User: The target is the HicB-like antitoxin of toxin-antitoxin system domain-containing protein, from the Patescibacteria group.

Target sequence: MVISKPSQIKLSVSITKQGKRYVAYSPALDFVTSGRSETEARKRFAEGVLLFLEGLEEMGTTEEVLKSLGWERERKQWQPPKIVSHSSMSLRIPVAV

Starting minibinder: QALERLPREEFSEEDLEELRSAAEKVKKASDWKSMVKEAAKIVNILRLRGFRDIGPDFGDDDDNVFVRVGRDVYNIRDVVDIILQ

Predicted starting complex, target first:
């Protein structure tokens, strides 16, 4: 018997190392967490995002906030902005300006 | 500057009560999850009332939670002090 089935979304997360910190960033939410390891940063990212979304629901502001971040509602479920591509670009940086 | 003073005229009395309540809970929080929960409420209220360039930067250790305003990063405790002035 399934009383409820949790909604699941996929969020792009980038993790960079800045000295001894591992910084996790979500473009979809403009959301940052960090930790002392990649594992910790991922864990804090997941926990932090869930707390953030829960706060939106408690305040009744989910629609307004997510729409402002480019999310769209599809069949009564919020979907993050679609990622069209992920790539890198080589650029020459001016030596001085 | 953006966080030098809270522009209280931009908020309803209900918003100010909720901001103050969340700020008090941040001061009493003893763990990262409790701080993040209340900080998220603060960020959301601020975003809805014109501080669109504020976002979570929820810390790299158990004692610190940050928020980002534009290019600047603030410890949540500094934001709380501004709210409670």
């Amino acid at each position: 018997m399934v009383i409820s089935k949790p909604s699941q979304i996929k969020l792009s997360v980038s993790i960079t190392k800045q000295g001894k910190r591992y910084v996790a960033y979500s473009p979809a939410l403009d959301f940052v967490t960090s930790g002392r390891s990649e594992t910790e940063a991922r864990k804090r990212f997941a926990e932090g995002v869930l707390l953030f979304l829960e706060g939106l629901e408690e305040m009744g502001t989910t629609e307004e906030v997510l729409k402002s971040l480019g999310w769209e509602r599809e069949r009564k479920q919020w979907q993050p902005p679609k990622i069209v591509s992920h790539s890198s670009m080589s650029l020459r940086i001016p030596v001085a300006v | 500057q953006a966080l030098e003073r809270l522009p209280r005229e931009e908020f309803s009395e209900e918003d100010l009560e909720e901001l103050r309540s969340a700020a008090e809970k941040v001061k009493k929080a003893s763990d990262w999850k409790s701080m993040v929960k209340e900080a998220a409420k603060i960020v959301n209220i601020l975003r809805l009332r014109g501080f669109r360039d504020i976002g979570p930067d929820f810390g790299d250790d158990d004692d610190n939670v940050f928020v980002r305003v534009g290019r600047d990063v603030y410890n949540i405790r500094d934001v709380v002090d501004i709210i409670l002035q």

Model: All structures and binding outcomes here are computed predictions, not measurements.

User: Does changing the binder's aspartate 63 to glycine improve the fit?

Model: No, predicted binding is about the same. Neither residue at this strand position makes steady contact with the target.

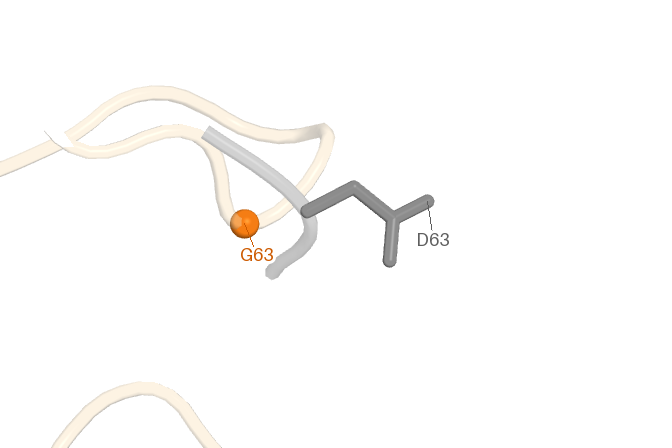
Aspartate 63 to glycine, with no target residue near enough to draw; close-ups show old side chains gray, new ones orange and target residues blue. Dashes in these pictures mark polar contacts in a single prediction; the text counts only contacts that most of the models share.

User: Relative to the current lead, would isoleucine 45 to valine be expected to raise or lower binding?

Model: Neither, most likely. In the binder's second helix, Ile45 rests against target Met59, which the shorter valine only grazes. A new backbone hydrogen bond from binder Gly59 to target Arg44 may compensate.

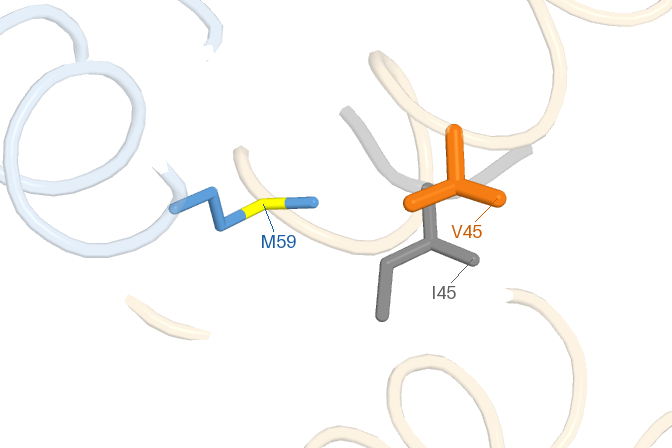
Isoleucine 45 to valine, beside target Met59.

User: Classify the effect of glutamate 18 to lysine, isoleucine 45 to threonine and leucine 48 to tyrosine.

Model: Essentially unchanged, by prediction. Lys18, in the first helix, gains packing on target Met59 while Thr45 mostly loses it. Leu48 lies against target Thr61, Glu64 and Val65, whereas tyrosine keeps only Glu64.

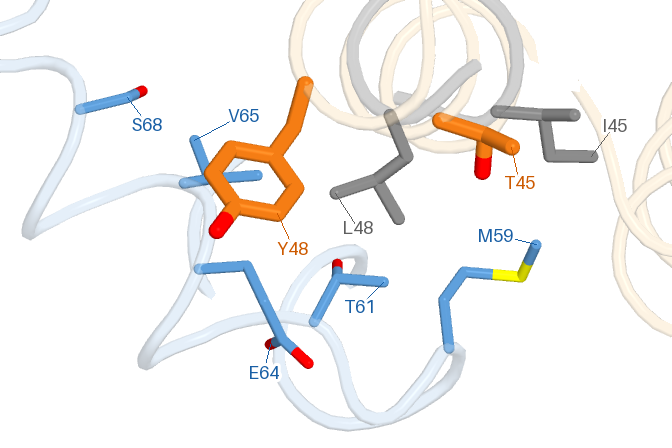
Leucine 48 to tyrosine and isoleucine 45 to threonine, with target Met59, Thr61, Glu64 and Val65.

User: Is predicted binding better or worse with valine 36 to isoleucine, isoleucine 45 to methionine, aspartate 57 to glutamate and arginine 68 to leucine?

Model: Most likely neither. The first three keep their packing on target Leu51, Met59 and Val32, respectively. Leu68 gives up a salt bridge to target Asp30, suggesting that this pair is dispensable.

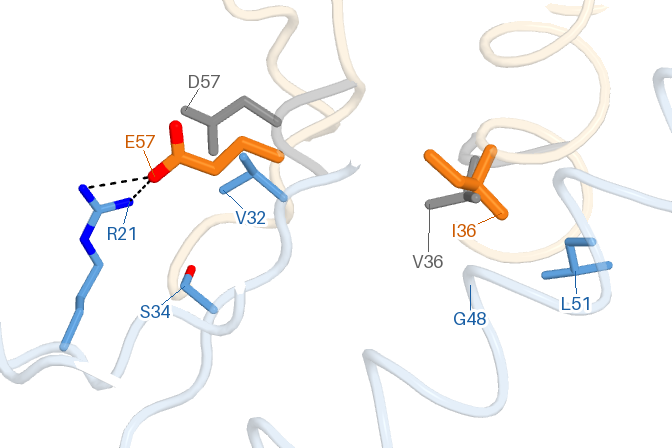
Aspartate 57 to glutamate and valine 36 to isoleucine, with target Val32 and Leu51.

User: Do tryptophan 32 to phenylalanine, lysine 33 to proline, leucine 48 to arginine and arginine 68 to isoleucine improve complementarity?

Model: No, predicted binding is far worse. In the lead, Trp32 packs against target Arg44 and Lys33 pairs with target Glu47, but this variant cannot be placed reliably. Proline may disturb the helix, and arginine may suit Leu48's partly nonpolar site poorly; neither is tested alone.

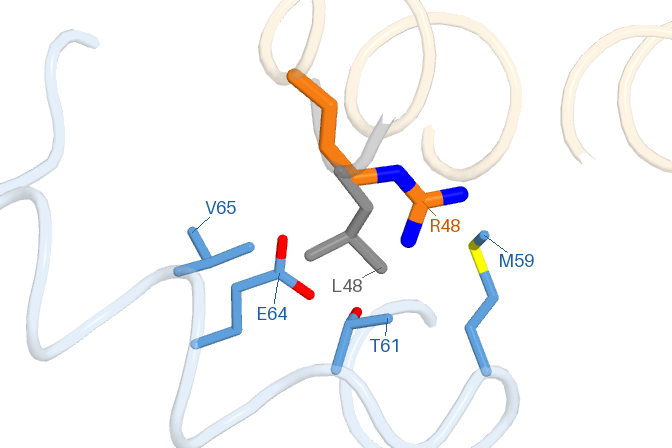
Leucine 48 to arginine, near target Thr61, Glu64 and Val65.

User: Would tryptophan 32 to aspartate, isoleucine 45 to phenylalanine and proline 56 to isoleucine raise or lower predicted binding?

Model: They would likely leave it about the same. Asp32 loses the contact with target Arg44, while Phe45 still meets target Met59. Ile56, in a loop, preserves proline's packing on target Phe31 and Phe52 and its backbone hydrogen bond to Val32, plausibly because both residues are nonpolar.

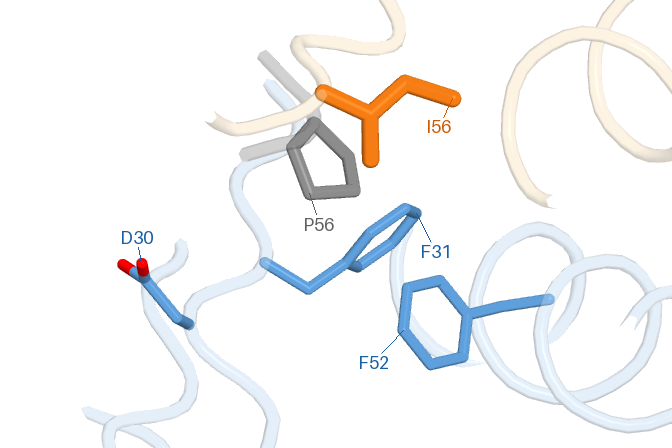
Proline 56 to isoleucine, beside target Phe31 and Phe52.

User: How would you classify alanine 40 to glutamate, leucine 48 to glutamate and arginine 68 to isoleucine?

Model: As a large predicted decrease, with no dependable bound structure. Ala40 sits against target Phe52, where a charge would be costly to bury, and Glu48 could repel target Glu64. Either is plausible, but the three substitutions cannot be separated.

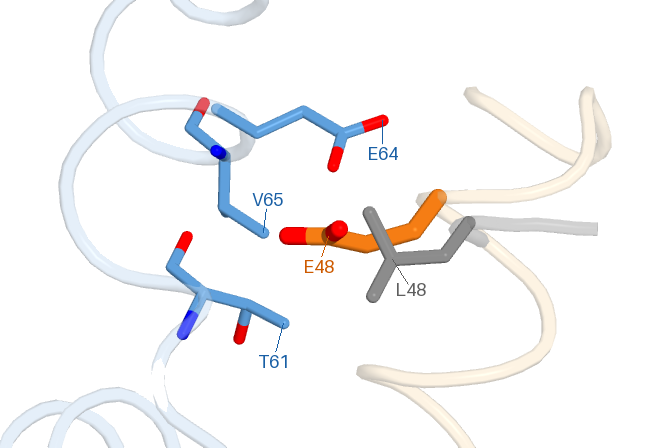
Leucine 48 to glutamate, near target Thr61, Glu64 and Val65.

User: Does modelled binding get better or worse with arginine 52 to asparagine?

Model: Most likely neither. The shorter loop residue loses arginine's hydrogen bond to target Ser68, which apparently contributes little.

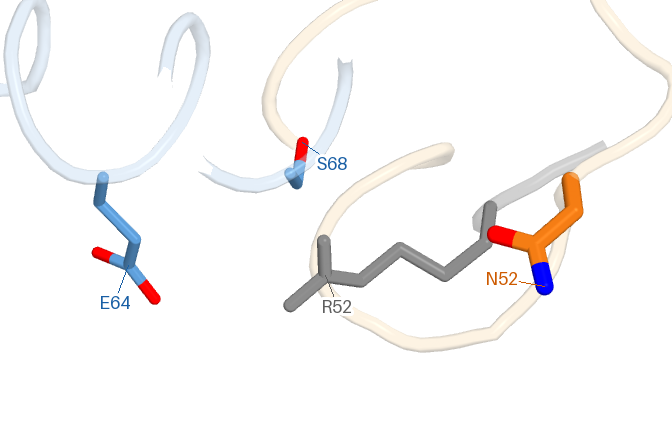
Arginine 52 to asparagine, near target Glu64 and Ser68.

User: Do tryptophan 32 to histidine, lysine 33 to phenylalanine and isoleucine 45 to methionine improve the interface?

Model: No, predicted binding worsens, and the binder's placement becomes uncertain. Met45 and a different replacement of Trp32 are tolerated in earlier trials, so suspicion falls on Phe33, which cannot form a salt bridge with target Glu47. That remains an inference.

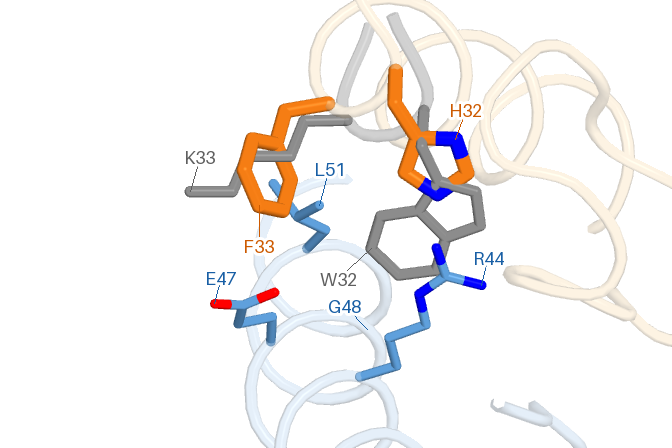
Lysine 33 to phenylalanine and tryptophan 32 to histidine, near target Arg44, Glu47 and Leu51.

User: Would lysine 37 to methionine, leucine 48 to glycine, aspartate 60 to isoleucine and aspartate 62 to asparagine be expected to raise or lower binding?

Model: Lower it greatly, most likely, and no trustworthy complex emerges. Lys37 only brushes the target, but Asp60 and Asp62 form salt bridges with target Arg21 and Arg44. Both charges go, and glycine removes Leu48's packing and may loosen the helix.

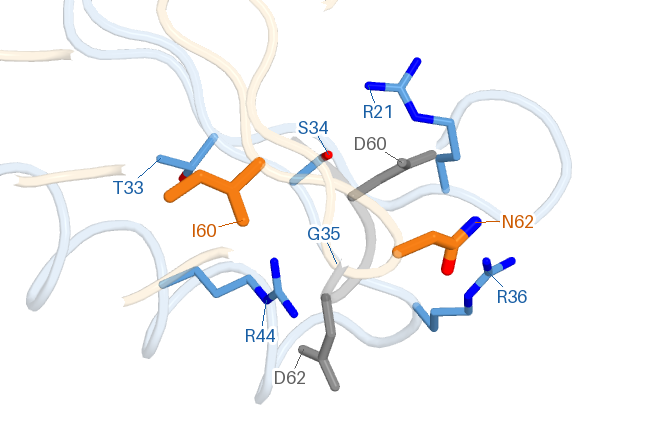
Aspartate 60 to isoleucine and aspartate 62 to asparagine, laid onto the earlier pose near target Arg21, Ser34 and Arg44.

User: Classify aspartate 60 to isoleucine alone.

Model: Predicted binding is about unchanged, so this substitution alone does not explain the previous drop. The binder shifts, and this first-strand residue trades its Arg21 salt bridge for packing on target Phe31 and Thr33 and backbone hydrogen bonds with Val32 and Ser34. Binder Pro56 loses its own bond to Val32, so gains and losses may cancel.

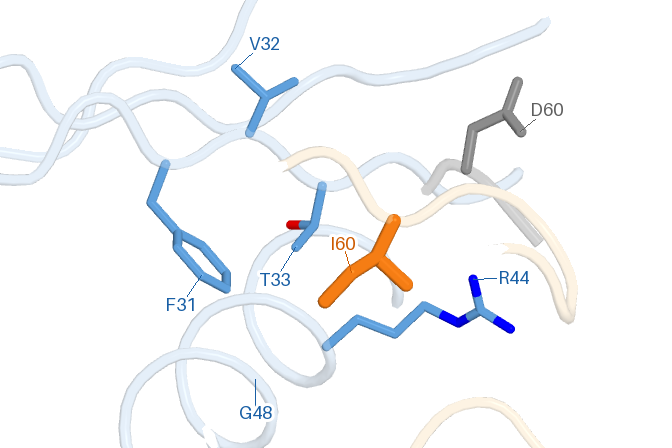
Aspartate 60 to isoleucine, with the old binder laid onto the new pose beside target Phe31, Val32 and Thr33.

User: Is predicted binding better or worse with isoleucine 45 to tyrosine, leucine 48 to phenylalanine, proline 56 to tyrosine and arginine 68 to histidine?

Model: Worse, most likely, with no reliable placement. Rings at positions 45 and 48 are tolerated separately, but several together, including one where Pro56 meets target Phe31 and Phe52, may crowd the interface.

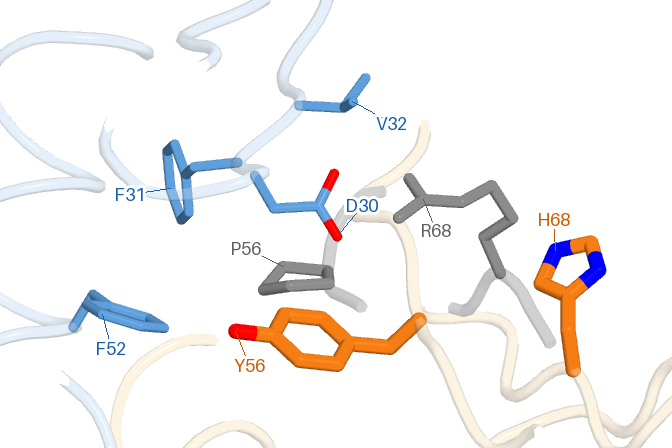
Proline 56 to tyrosine and arginine 68 to histidine, near target Asp30, Phe31 and Phe52.

User: Does aspartate 57 to glutamine improve the fit?

Model: Yes, predicted binding improves, and this becomes the current lead. Both strand residues pack on target Val32, and binder Lys37 gains contact with target Leu51 and Glu58, which explains little, since similar gains appear in neutral trials. Shedding a negative charge near target Asp30 may help; the earlier variant with glutamate here shows no gain.

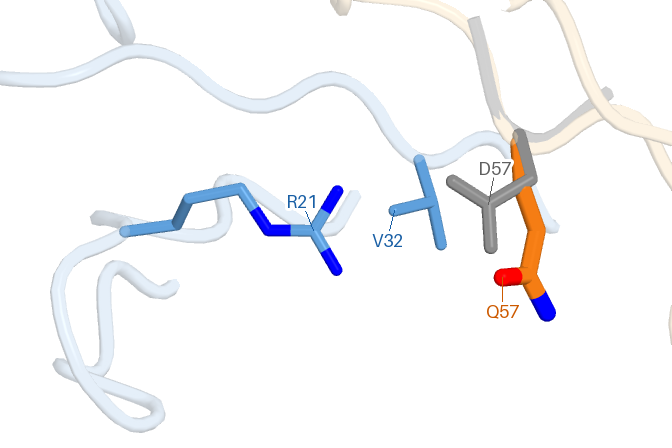
Aspartate 57 to glutamine, with target Arg21 and Val32.

User: Relative to that lead, would glutamate 18 to lysine, lysine 33 to arginine and glycine 59 to valine raise or lower predicted binding?

Model: Raise it greatly, most likely, and all three carry forward. Lys18 packs on target Met59 and hydrogen-bonds to its backbone. Arg33 keeps lysine's contact with target Leu51 and forms a salt bridge with Glu47.

Where Gly59 hardly reaches target Ser34, valine packs on Phe31 and Thr33 and makes backbone hydrogen bonds with Val32 and Ser34. Binder Pro56 loses its bond to Val32, suggesting that the strand pairing slides. Valine favors strands far more than glycine does, though no substitution here can take sole credit.

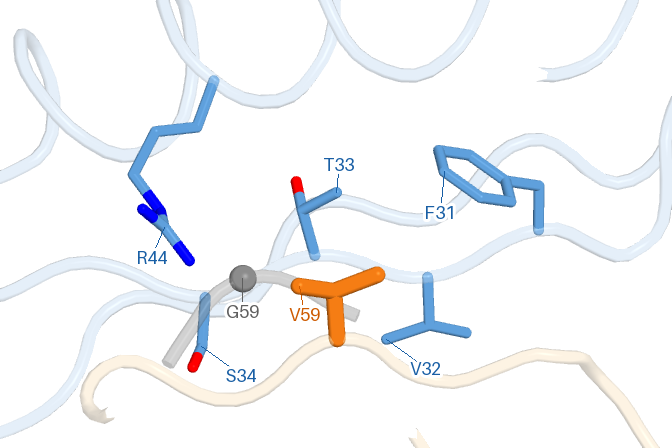
Glycine 59 to valine, along target Phe31, Val32, Thr33 and Ser34.

User: Classify the effect of glycine 55 to tryptophan.

Model: Sharply decreased, by prediction. Gly55, in the loop before the first strand, only skims target Asp30. Tryptophan hydrogen-bonds to it, but binder Gln57 loses its backbone bond to that residue, and Pro56 its packing on target Val32. The loop may need glycine's small size or flexibility to align the strand.

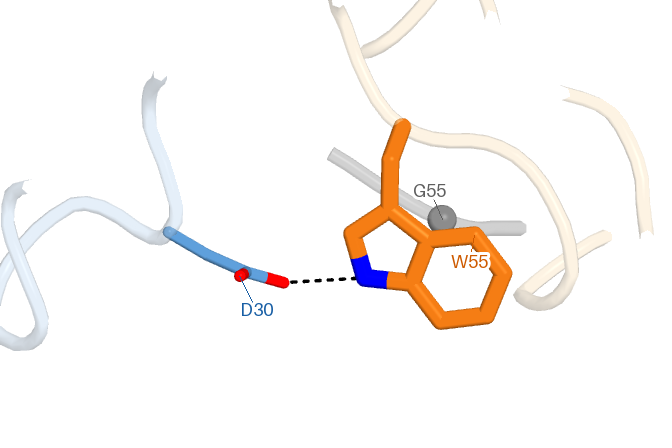
Glycine 55 to tryptophan, beside target Asp30.

User: Is computed binding better or worse with isoleucine 45 to leucine, glutamine 57 to leucine, aspartate 61 to glutamate and aspartate 72 to valine?

Model: Better, most likely, and all four are kept. Leu57 retains the backbone bonds to target Asp30 and Val32 and extends its packing from Phe31 to Phe52, a natural setting for a nonpolar side chain. The longer Glu61, in a loop, keeps the salt bridge to target Arg21 and bonds to Ser34, and adds contacts with Arg36. Leu45 still meets target Met59, and position 72 has no steady contact. Positions 57 and 61 are plausible contributors, though neither is isolated.

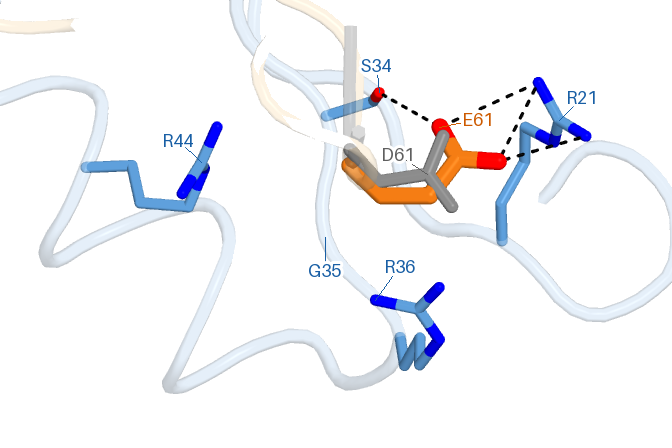
Aspartate 61 to glutamate, with target Arg21, Ser34, Gly35 and Arg36.

User: Which design is best overall?

Model: That last one, with a confidently modelled interface and far better predicted binding than the start.

Final sequence: QALERLPREEFSEEDLEKLRSAAEKVKKASDWRSMVKEAAKIVNLLRLRGFRDIGPLFVDEDDNVFVRVGRVVYNIRDVVDIILQ

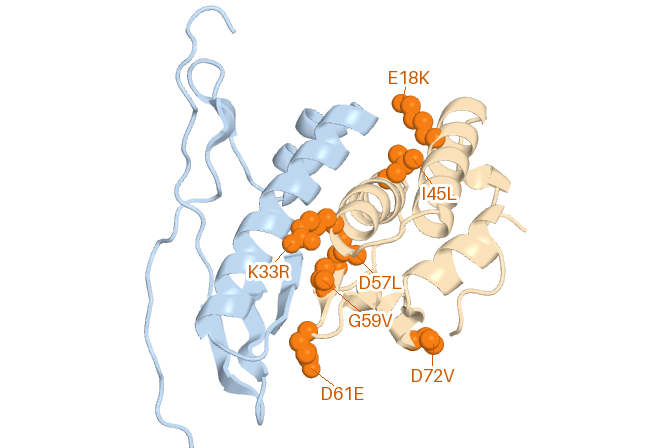
The final complex, with the target pale blue, the binder pale orange and side chains that differ from the start as orange spheres.

User: What does this target want from a binder?

Model: The predictions favor a strand paired with target residues 30 to 34, with uncharged, preferably nonpolar side chains such as Leu57 and Val59 against target Phe31 and Phe52. Just beyond it, acidic Glu61, Asp62 and Asp63 meet target Arg21, Arg36 and Arg44.

On the binder's second helix, they favor nonpolar Val36, Ala40 and Leu48 against target Leu51, Phe52 and Val65, with basic Arg33, Lys37 and Lys41 facing target Glu47, Glu54 and Glu58. Positions 45 and 52 are permissive.

The clearest thing to avoid is bulk at Gly55. Combinations that put charge at 40, charge or glycine at 48, proline or phenylalanine at 33, or several rings together also fare poorly in the predictions, though individual blame is uncertain.